# Reading the interface of a minibinder and a VOC family protein

A methionine, long, flexible and sulfur-bearing, lies on a strand of our target, a VOC family protein from Actinomycetes. Other strands and several loops complete the site, and against it sits a helical minibinder of 63 residues.

The target sequence: MHTRDDPWPTGTPAWTDLMTPDRQAAQAFYGDLFGWAFLESGPEHGFYVQAHIDGRPVAGLGEGPADQPTATAAWTTYLAVDDIEAMTRRVTEAGGTALMPAIEIGDFGRMAVVADPAGAVFGLWEAGAHIGARLVNVPGAMCWNEALSGDFEASKAFYAEVFGFALQDLSGPEFEYVGLQIRARTVGGLGAIGTEMESVSSHWLTYFAVESADAVAARAVALGGRCSGARDSAYGRMAVITGPQGESFAVIEPAPSAQGPDTWAPDVAESSDARPAGPEPGGPV

The starting binder: MISIEEFIEQFKELYKKDPKLFFKYLNYYIFYLYLFLDLNDGGSPYSIEEVRKILLEIVEESE

Every structure and binding outcome here comes from computer modelling, not from measurement.

At the start, the binder's second helix supplies most of the interface, reaching that methionine, Met19, along with the target's Phe47, Leu99, Met100 and Ile103. The first helix lies by the target's Pro101, and the third by its Pro65. Each variant is built on the running best and compared with it, and replacements always refer to the binder.

## 1. Position 32

Tyrosine 32 to threonine: keep or toss? Toss; predicted binding worsens.

From the second helix, the binder's Tyr32 hydrogen-bonds to the target's Tyr78 and rests against that ring and against Met100, Met111 and Val113. With threonine, the model finds no reliable placement for the binder. Threonine also has a hydroxyl, but is probably too short to fill this largely nonpolar space.

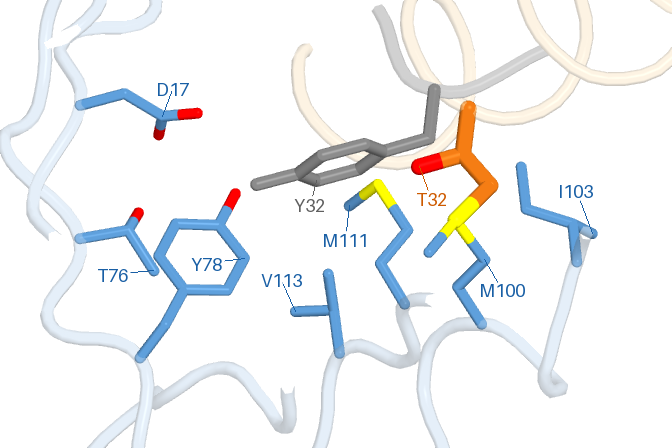
Tyrosine 32 to threonine, with the old side chain in gray, the new one in orange and target residues, including Tyr78, Met100 and Val113, in blue. Only one of the repeated predictions is pictured each time, with dashes for its possible hydrogen bonds; a bond that most other predictions lack is treated as absent in the text.

## 2. Positions 10 and 29

What do glutamine 10 to histidine and tyrosine 29 to leucine do to complex formation? They are predicted to favour it, and this variant becomes the running best.

On the first helix, Gln10 touches only the target's Pro101. Histidine keeps that contact, reaches Ala98, and hydrogen-bonds to the backbone of Ala98 and Leu99. On the second helix, Leu29 stays against the target's Leu99 but gives up the tyrosine's hydrogen bond to its backbone. The binder's Leu14 and Leu21 also gather around Leu99, while a few contacts elsewhere lapse. Polar groups for the strand's backbone and leucines for its side chain make a plausible pairing, though neither replacement can take sole credit.

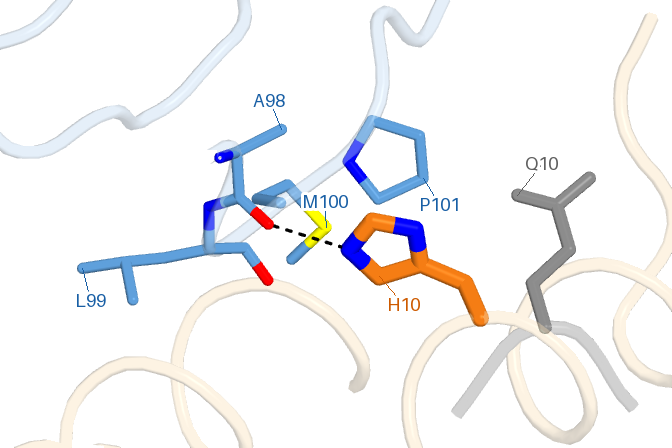
Glutamine 10 to histidine, beside target residues Ala98, Leu99, Met100 and Pro101.

## 3. Positions 14, 21 and 36

With leucine 14 to valine, leucine 21 to methionine and phenylalanine 36 to leucine, is the variant worse at binding than the running best? Yes, it is predicted to be worse.

In the running best, Leu14 and Leu21 both touch the target's Leu99, Leu21 also meets its Thr97, and Phe36 covers its Ile103. The variant yields no dependable complex. All three replacements stay hydrophobic, so shape may matter as well as greasiness, but we cannot tell which does the harm.

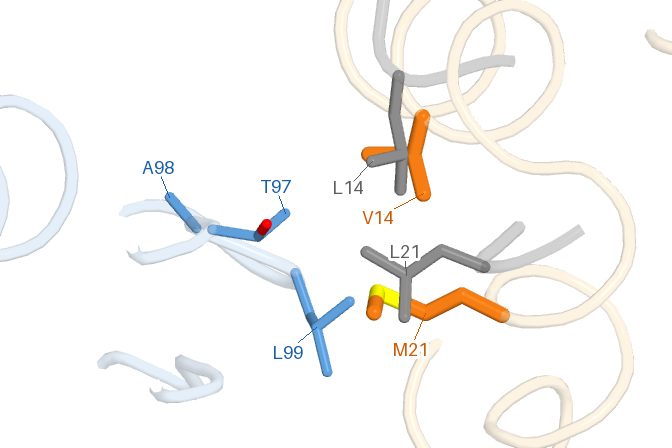
Leucine 21 to methionine and leucine 14 to valine, near the target's Thr97, Ala98 and Leu99.

## 4. Position 25

How should tyrosine 25 to serine rank against the running best? About level in predicted binding, so the tyrosine stays.

The binder's Tyr25, on the second helix, lies against the target's Leu99 and Val121 and hydrogen-bonds to the backbone of Gly119. Serine retains only the Leu99 contact. However, the binder's Tyr28 now reaches Val121, its Asn27 reaches Met19, and its Phe31 reaches Tyr48. These neighbours may make up for the missing ring.

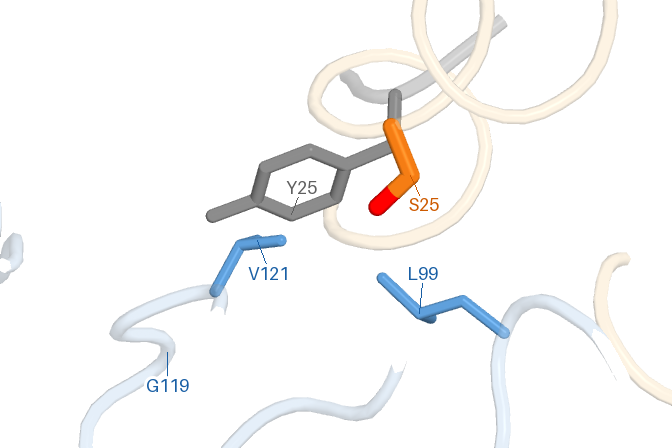
Tyrosine 25 to serine, with the target's Leu99, Gly119 and Val121.

## 5. Positions 10, 27 and 36

Is binding preserved, improved or reduced by histidine 10 to lysine, asparagine 27 to tyrosine and phenylalanine 36 to leucine? Predicted binding is greatly reduced.

No trustworthy arrangement emerges, so we can reason only from the old contacts. Lysine may fail to reproduce the bonds from His10 to the target's backbone at Ala98 and Leu99. Tyrosine may crowd the loop where Asn27 meets the target's Gln68, and leucine offers its Ile103 less surface than Phe36 does. Any of these could contribute.

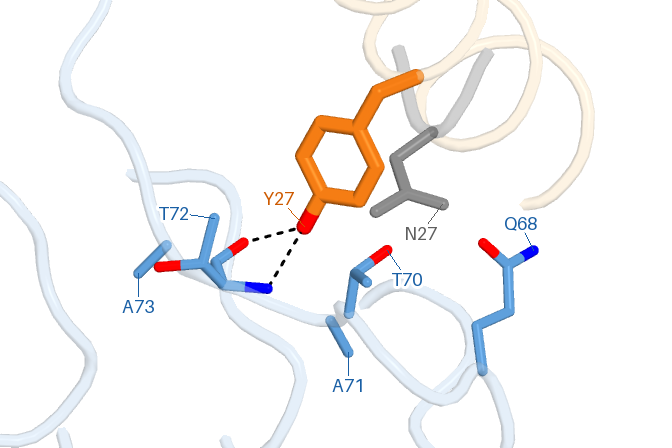
Asparagine 27 to tyrosine, beside the target's Gln68, Thr70 and Ala71.

## 6. Position 39

Do we keep or toss leucine 39 to glutamate? We toss it, because modelled binding worsens.

Late in the second helix, Leu39 leans on the target's Ile105. Glutamate loses that contact and instead hydrogen-bonds to the backbone of the target's Gly106. The new bond apparently does not repay the lost hydrophobic contact and the cost of drawing a charged group partly out of water.

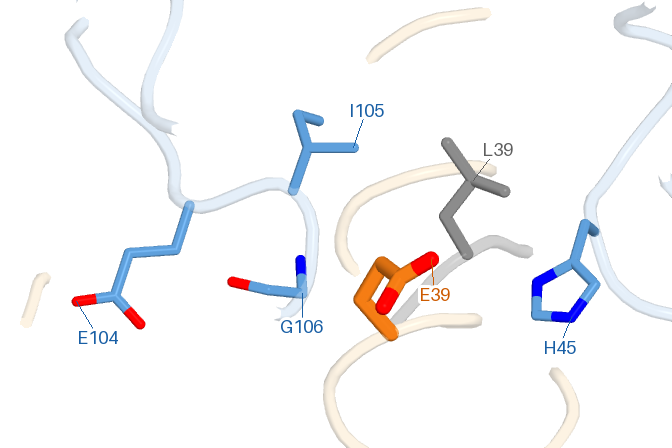
Leucine 39 to glutamate, near the target's Glu104, Ile105 and Gly106.

## 7. Position 48

What would you predict for complex formation after isoleucine 48 to valine? It is predicted to be essentially unaffected, and the running best stands.

On the third helix, Ile48 touches the target's Pro65. Valine, one carbon smaller, touches both Pro65 and Gln68, and the binder settles into a different position. The binder's Tyr25, Tyr28 and Tyr34 gain contacts, while its Leu14 and Leu21 leave the target's Leu99 and His10 loses its bond to that residue's backbone. The gains and losses seem to cancel.

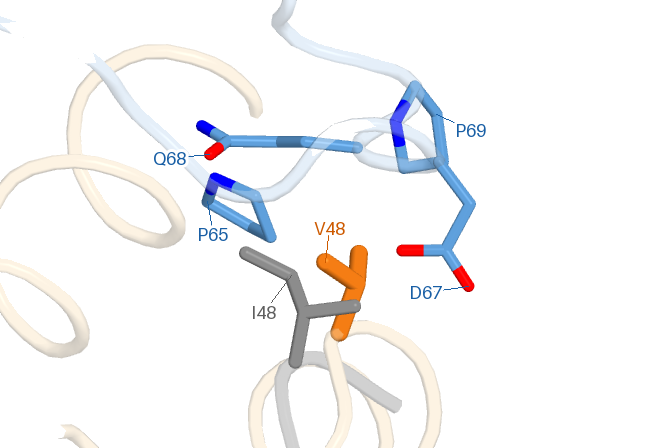
Isoleucine 48 to valine, with the old binder laid onto the new pose, near the target's Pro65 and Gln68.

## 8. Position 31

Does phenylalanine 31 to tyrosine make a worse binder than the running best? No, it is predicted to bind better, and it becomes the new running best.

In the middle of the second helix, Phe31 touches the target's Met19 and Glu63. Tyrosine keeps both and adds Gly62 and Gly64. Glycines leave the backbone exposed, which probably suits a flat ring with a polar tip, although no hydrogen bond appears for the hydroxyl. Elsewhere, the binder's His10, Tyr28 and Leu35 gain contacts with the target's Met100, Val121 and Phe47, respectively, while His10 loses its bond to the Leu99 backbone.

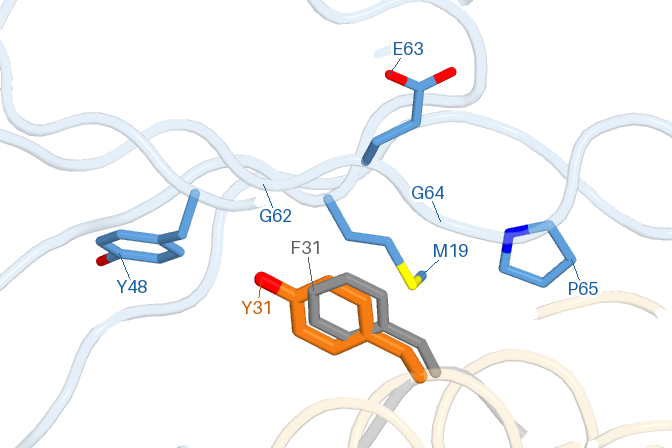
Phenylalanine 31 to tyrosine, with the target's Met19, Gly62, Glu63 and Gly64.

## 9. Positions 28, 32 and 52

Where does a variant with tyrosine 28 to phenylalanine, tyrosine 32 to phenylalanine and arginine 52 to serine rank? Below the running best in predicted binding.

Phe28 keeps the target's Met19 and Val121 and adds Ala74. Phe32 keeps its nonpolar partners but cannot hydrogen-bond to the target's Tyr78. On the third helix, Arg52 touches and hydrogen-bonds to the target's Gln68, whereas serine makes no lasting contact. The binder's His10 and Phe11 also leave the target's Met100, though His10 regains its Leu99 bond. Lost polar contacts may explain the decline, but we cannot single one out.

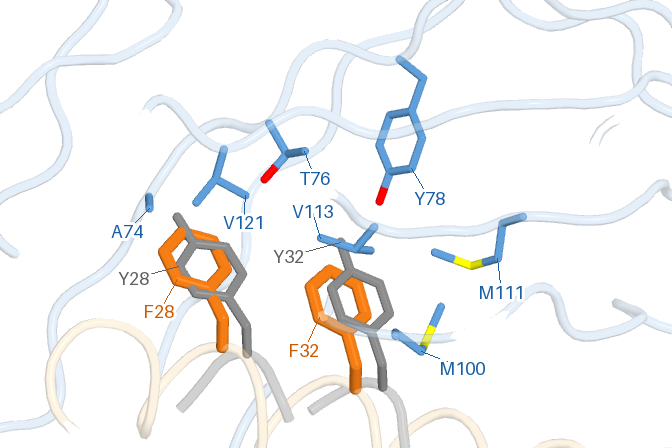
Tyrosine 32 to phenylalanine and tyrosine 28 to phenylalanine, among target residues including Ala74, Tyr78, Met100 and Val121.

## 10. Positions 31 and 52

After tyrosine 31 to isoleucine and arginine 52 to tyrosine, is binding preserved, improved or reduced? The prediction is a large reduction.

Ile31 holds on to the target's Met19 but loses the whole stretch from Gly62 to Gly64. Tyr52 lies against the target's Gln68 and Pro69 without the arginine's hydrogen bond. A short, branched side chain at 31 probably cannot cover the backbone as a ring does, although position 52 may share the blame.

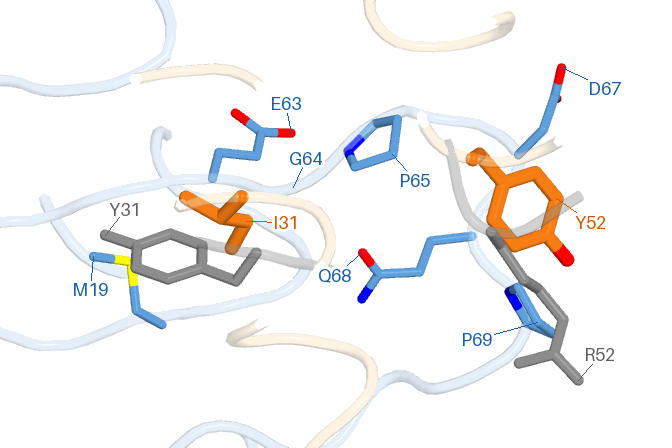
Tyrosine 31 to isoleucine and arginine 52 to tyrosine, with target residues including Met19, Gly64, Gln68 and Pro69.

## 11. Positions 10 and 35

Histidine 10 to phenylalanine with leucine 35 to glutamine: keep or toss? Toss; computed binding is far worse.

Phe10 lies along the target from Ala98 to Pro101, but its ring has no nitrogen to hydrogen-bond with the Ala98 backbone. On the second helix, Leu35 sits against the target's Phe47 and Ile105, while polar glutamine only grazes Phe47 and Tyr48. Each replacement plausibly mismatches its surroundings, one removing a backbone partner and the other a hydrophobic contact.

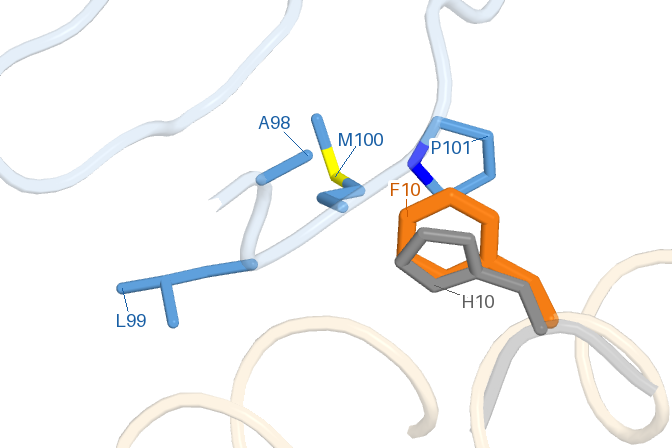
Histidine 10 to phenylalanine, alongside the target's Ala98, Leu99, Met100 and Pro101.

## 12. Position 27

How does asparagine 27 to leucine affect complex formation? It is predicted to be strongly disfavoured.

From the second helix, Asn27 touches the target's Pro65 and Gln68, and leucine keeps only Gln68. Farther away, the binder's His10 and Phe11 leave the target's Met100, and its Tyr32 loses the bond to Tyr78. These changes alone do not explain so large a drop. Perhaps a bulky nonpolar group fits poorly against this partly polar loop.

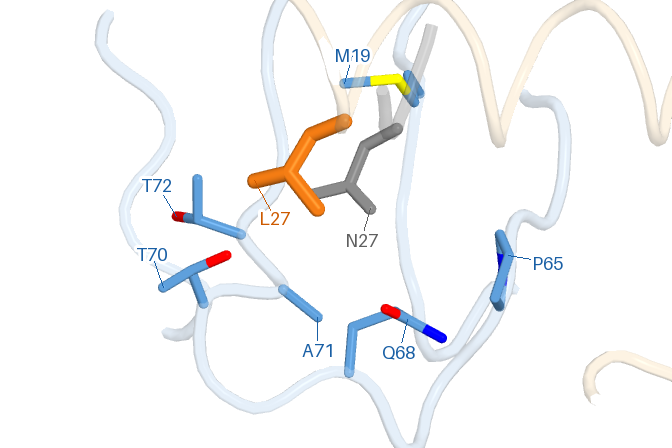
Asparagine 27 to leucine, near the target's Pro65, Gln68, Thr70 and Ala71.

## 13. Positions 27, 28 and 48

Is a variant with asparagine 27 to alanine, tyrosine 28 to arginine and isoleucine 48 to histidine worse than the running best? No, its predicted binding is better, and all three replacements carry forward.

Ala27 trades the target's Pro65 and Gln68 for its Ala71. Arg28 keeps the tyrosine's contacts with the target's Met19 and Val121 and adds a hydrogen bond to Thr76, as befits a long carbon stem with a polar end. His48 keeps the target's Gly64 and Pro65, and now touches Glu63 and hydrogen-bonds to its backbone. Adding polar bonds while retaining packing may explain the gain, though no replacement is tested alone.

Notice that His10 and Phe11 again leave the target's Met100, and Tyr32 again loses its bond to Tyr78. Those contacts therefore appear dispensable.

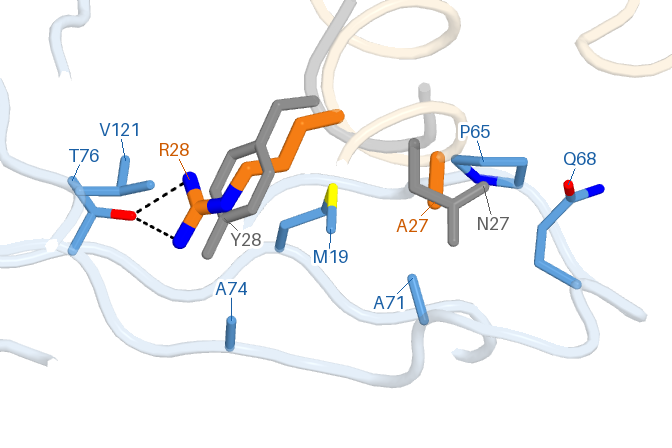
Tyrosine 28 to arginine and asparagine 27 to alanine, with target residues including Met19, Ala71, Thr76 and Val121.

## 14. Positions 1, 11 and 45

How should we rank methionine 1 to serine, phenylalanine 11 to leucine and proline 45 to leucine against the running best? Together they fall below it in predicted binding.

Ser1 touches the target's Glu104 as methionine does, position 11 only brushes the target's Leu99 either way, and loop position 45 has no consistent partner. Elsewhere, the binder's Leu35 loses the target's Ile103. The contacts explain little here; the replacements may instead disturb the binder's own fold.

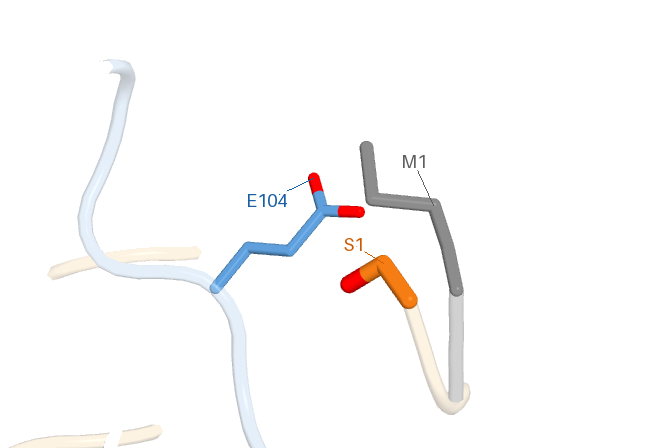
Methionine 1 to serine, next to the target's Glu104.

## 15. Positions 32 and 48

Do tyrosine 32 to arginine and histidine 48 to leucine preserve, improve or reduce binding? They sharply reduce it, by prediction.

The model cannot place this variant with any certainty. Arginine would put a charge where Tyr32 meets the target's nonpolar Met100 and Val113, and leucine cannot make the bond from His48 to the target's Glu63 backbone. Since isoleucine and valine are tolerated at 48 earlier, position 32 is the likelier cause, though that remains an inference.

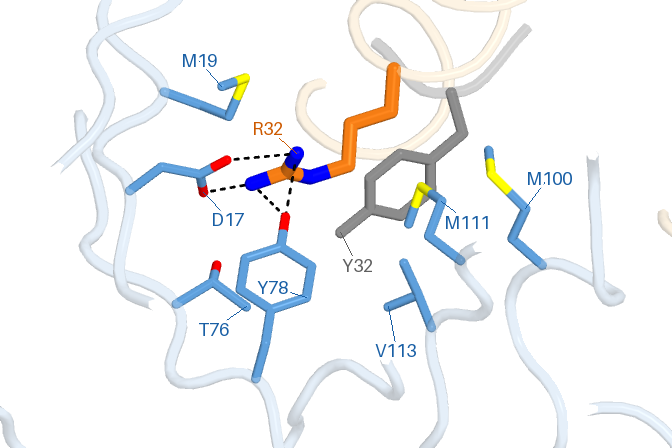
Tyrosine 32 to arginine, among target residues including Tyr78, Met100, Met111 and Val113.

## What this target wants

The best design overall is variant 13, which carries His10, Ala27, Arg28, Leu29, Tyr31 and His48 in place of the starting residues. It is predicted to bind far better than the start, and its interface is modelled with confidence.

Its sequence: MISIEEFIEHFKELYKKDPKLFFKYLARLIYYLYLFLDLNDGGSPYSHEEVRKILLEIVEESE

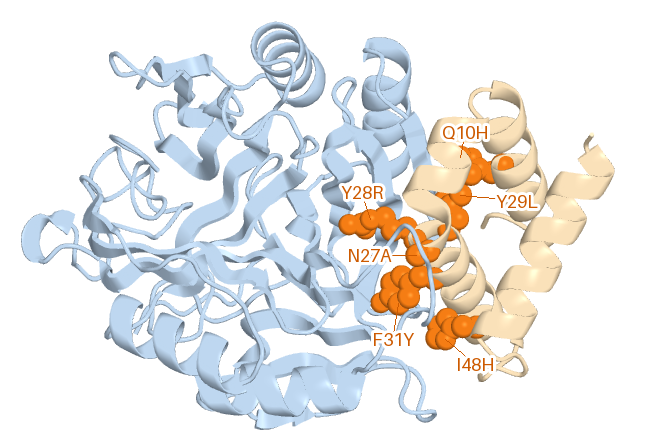
The final complex, with the target in pale blue, the binder in pale orange and side chains that differ from the start as orange spheres.

The predictions favour a second helix that carries the interface with rings and hydrophobic side chains. Tyr31 covers the target's Met19 and Gly62 to Gly64, and Tyr32 meets its Met100 and Val113. The binder's leucines at 29, 35 and 39 and its Phe36 serve the target's Leu99, Phe47, Ile103 and Ile105. The binder's Tyr25 appears more negotiable.

Around these, they favour side chains that both pack and hydrogen-bond: His10 to the target's backbone at Ala98 and Leu99, His48 to its backbone at Glu63, and Arg28 to its Thr76. Arg52 adds a bond to the target's Gln68, and a small residue suits position 27. Most of these preferences rest on combined replacements.

Single replacements argue against threonine at 32, leucine at 27 and glutamate at 39. Less directly, the predictions discourage losing the ring at 31 or the histidine at 10, placing a charge at 32, and making position 35 polar.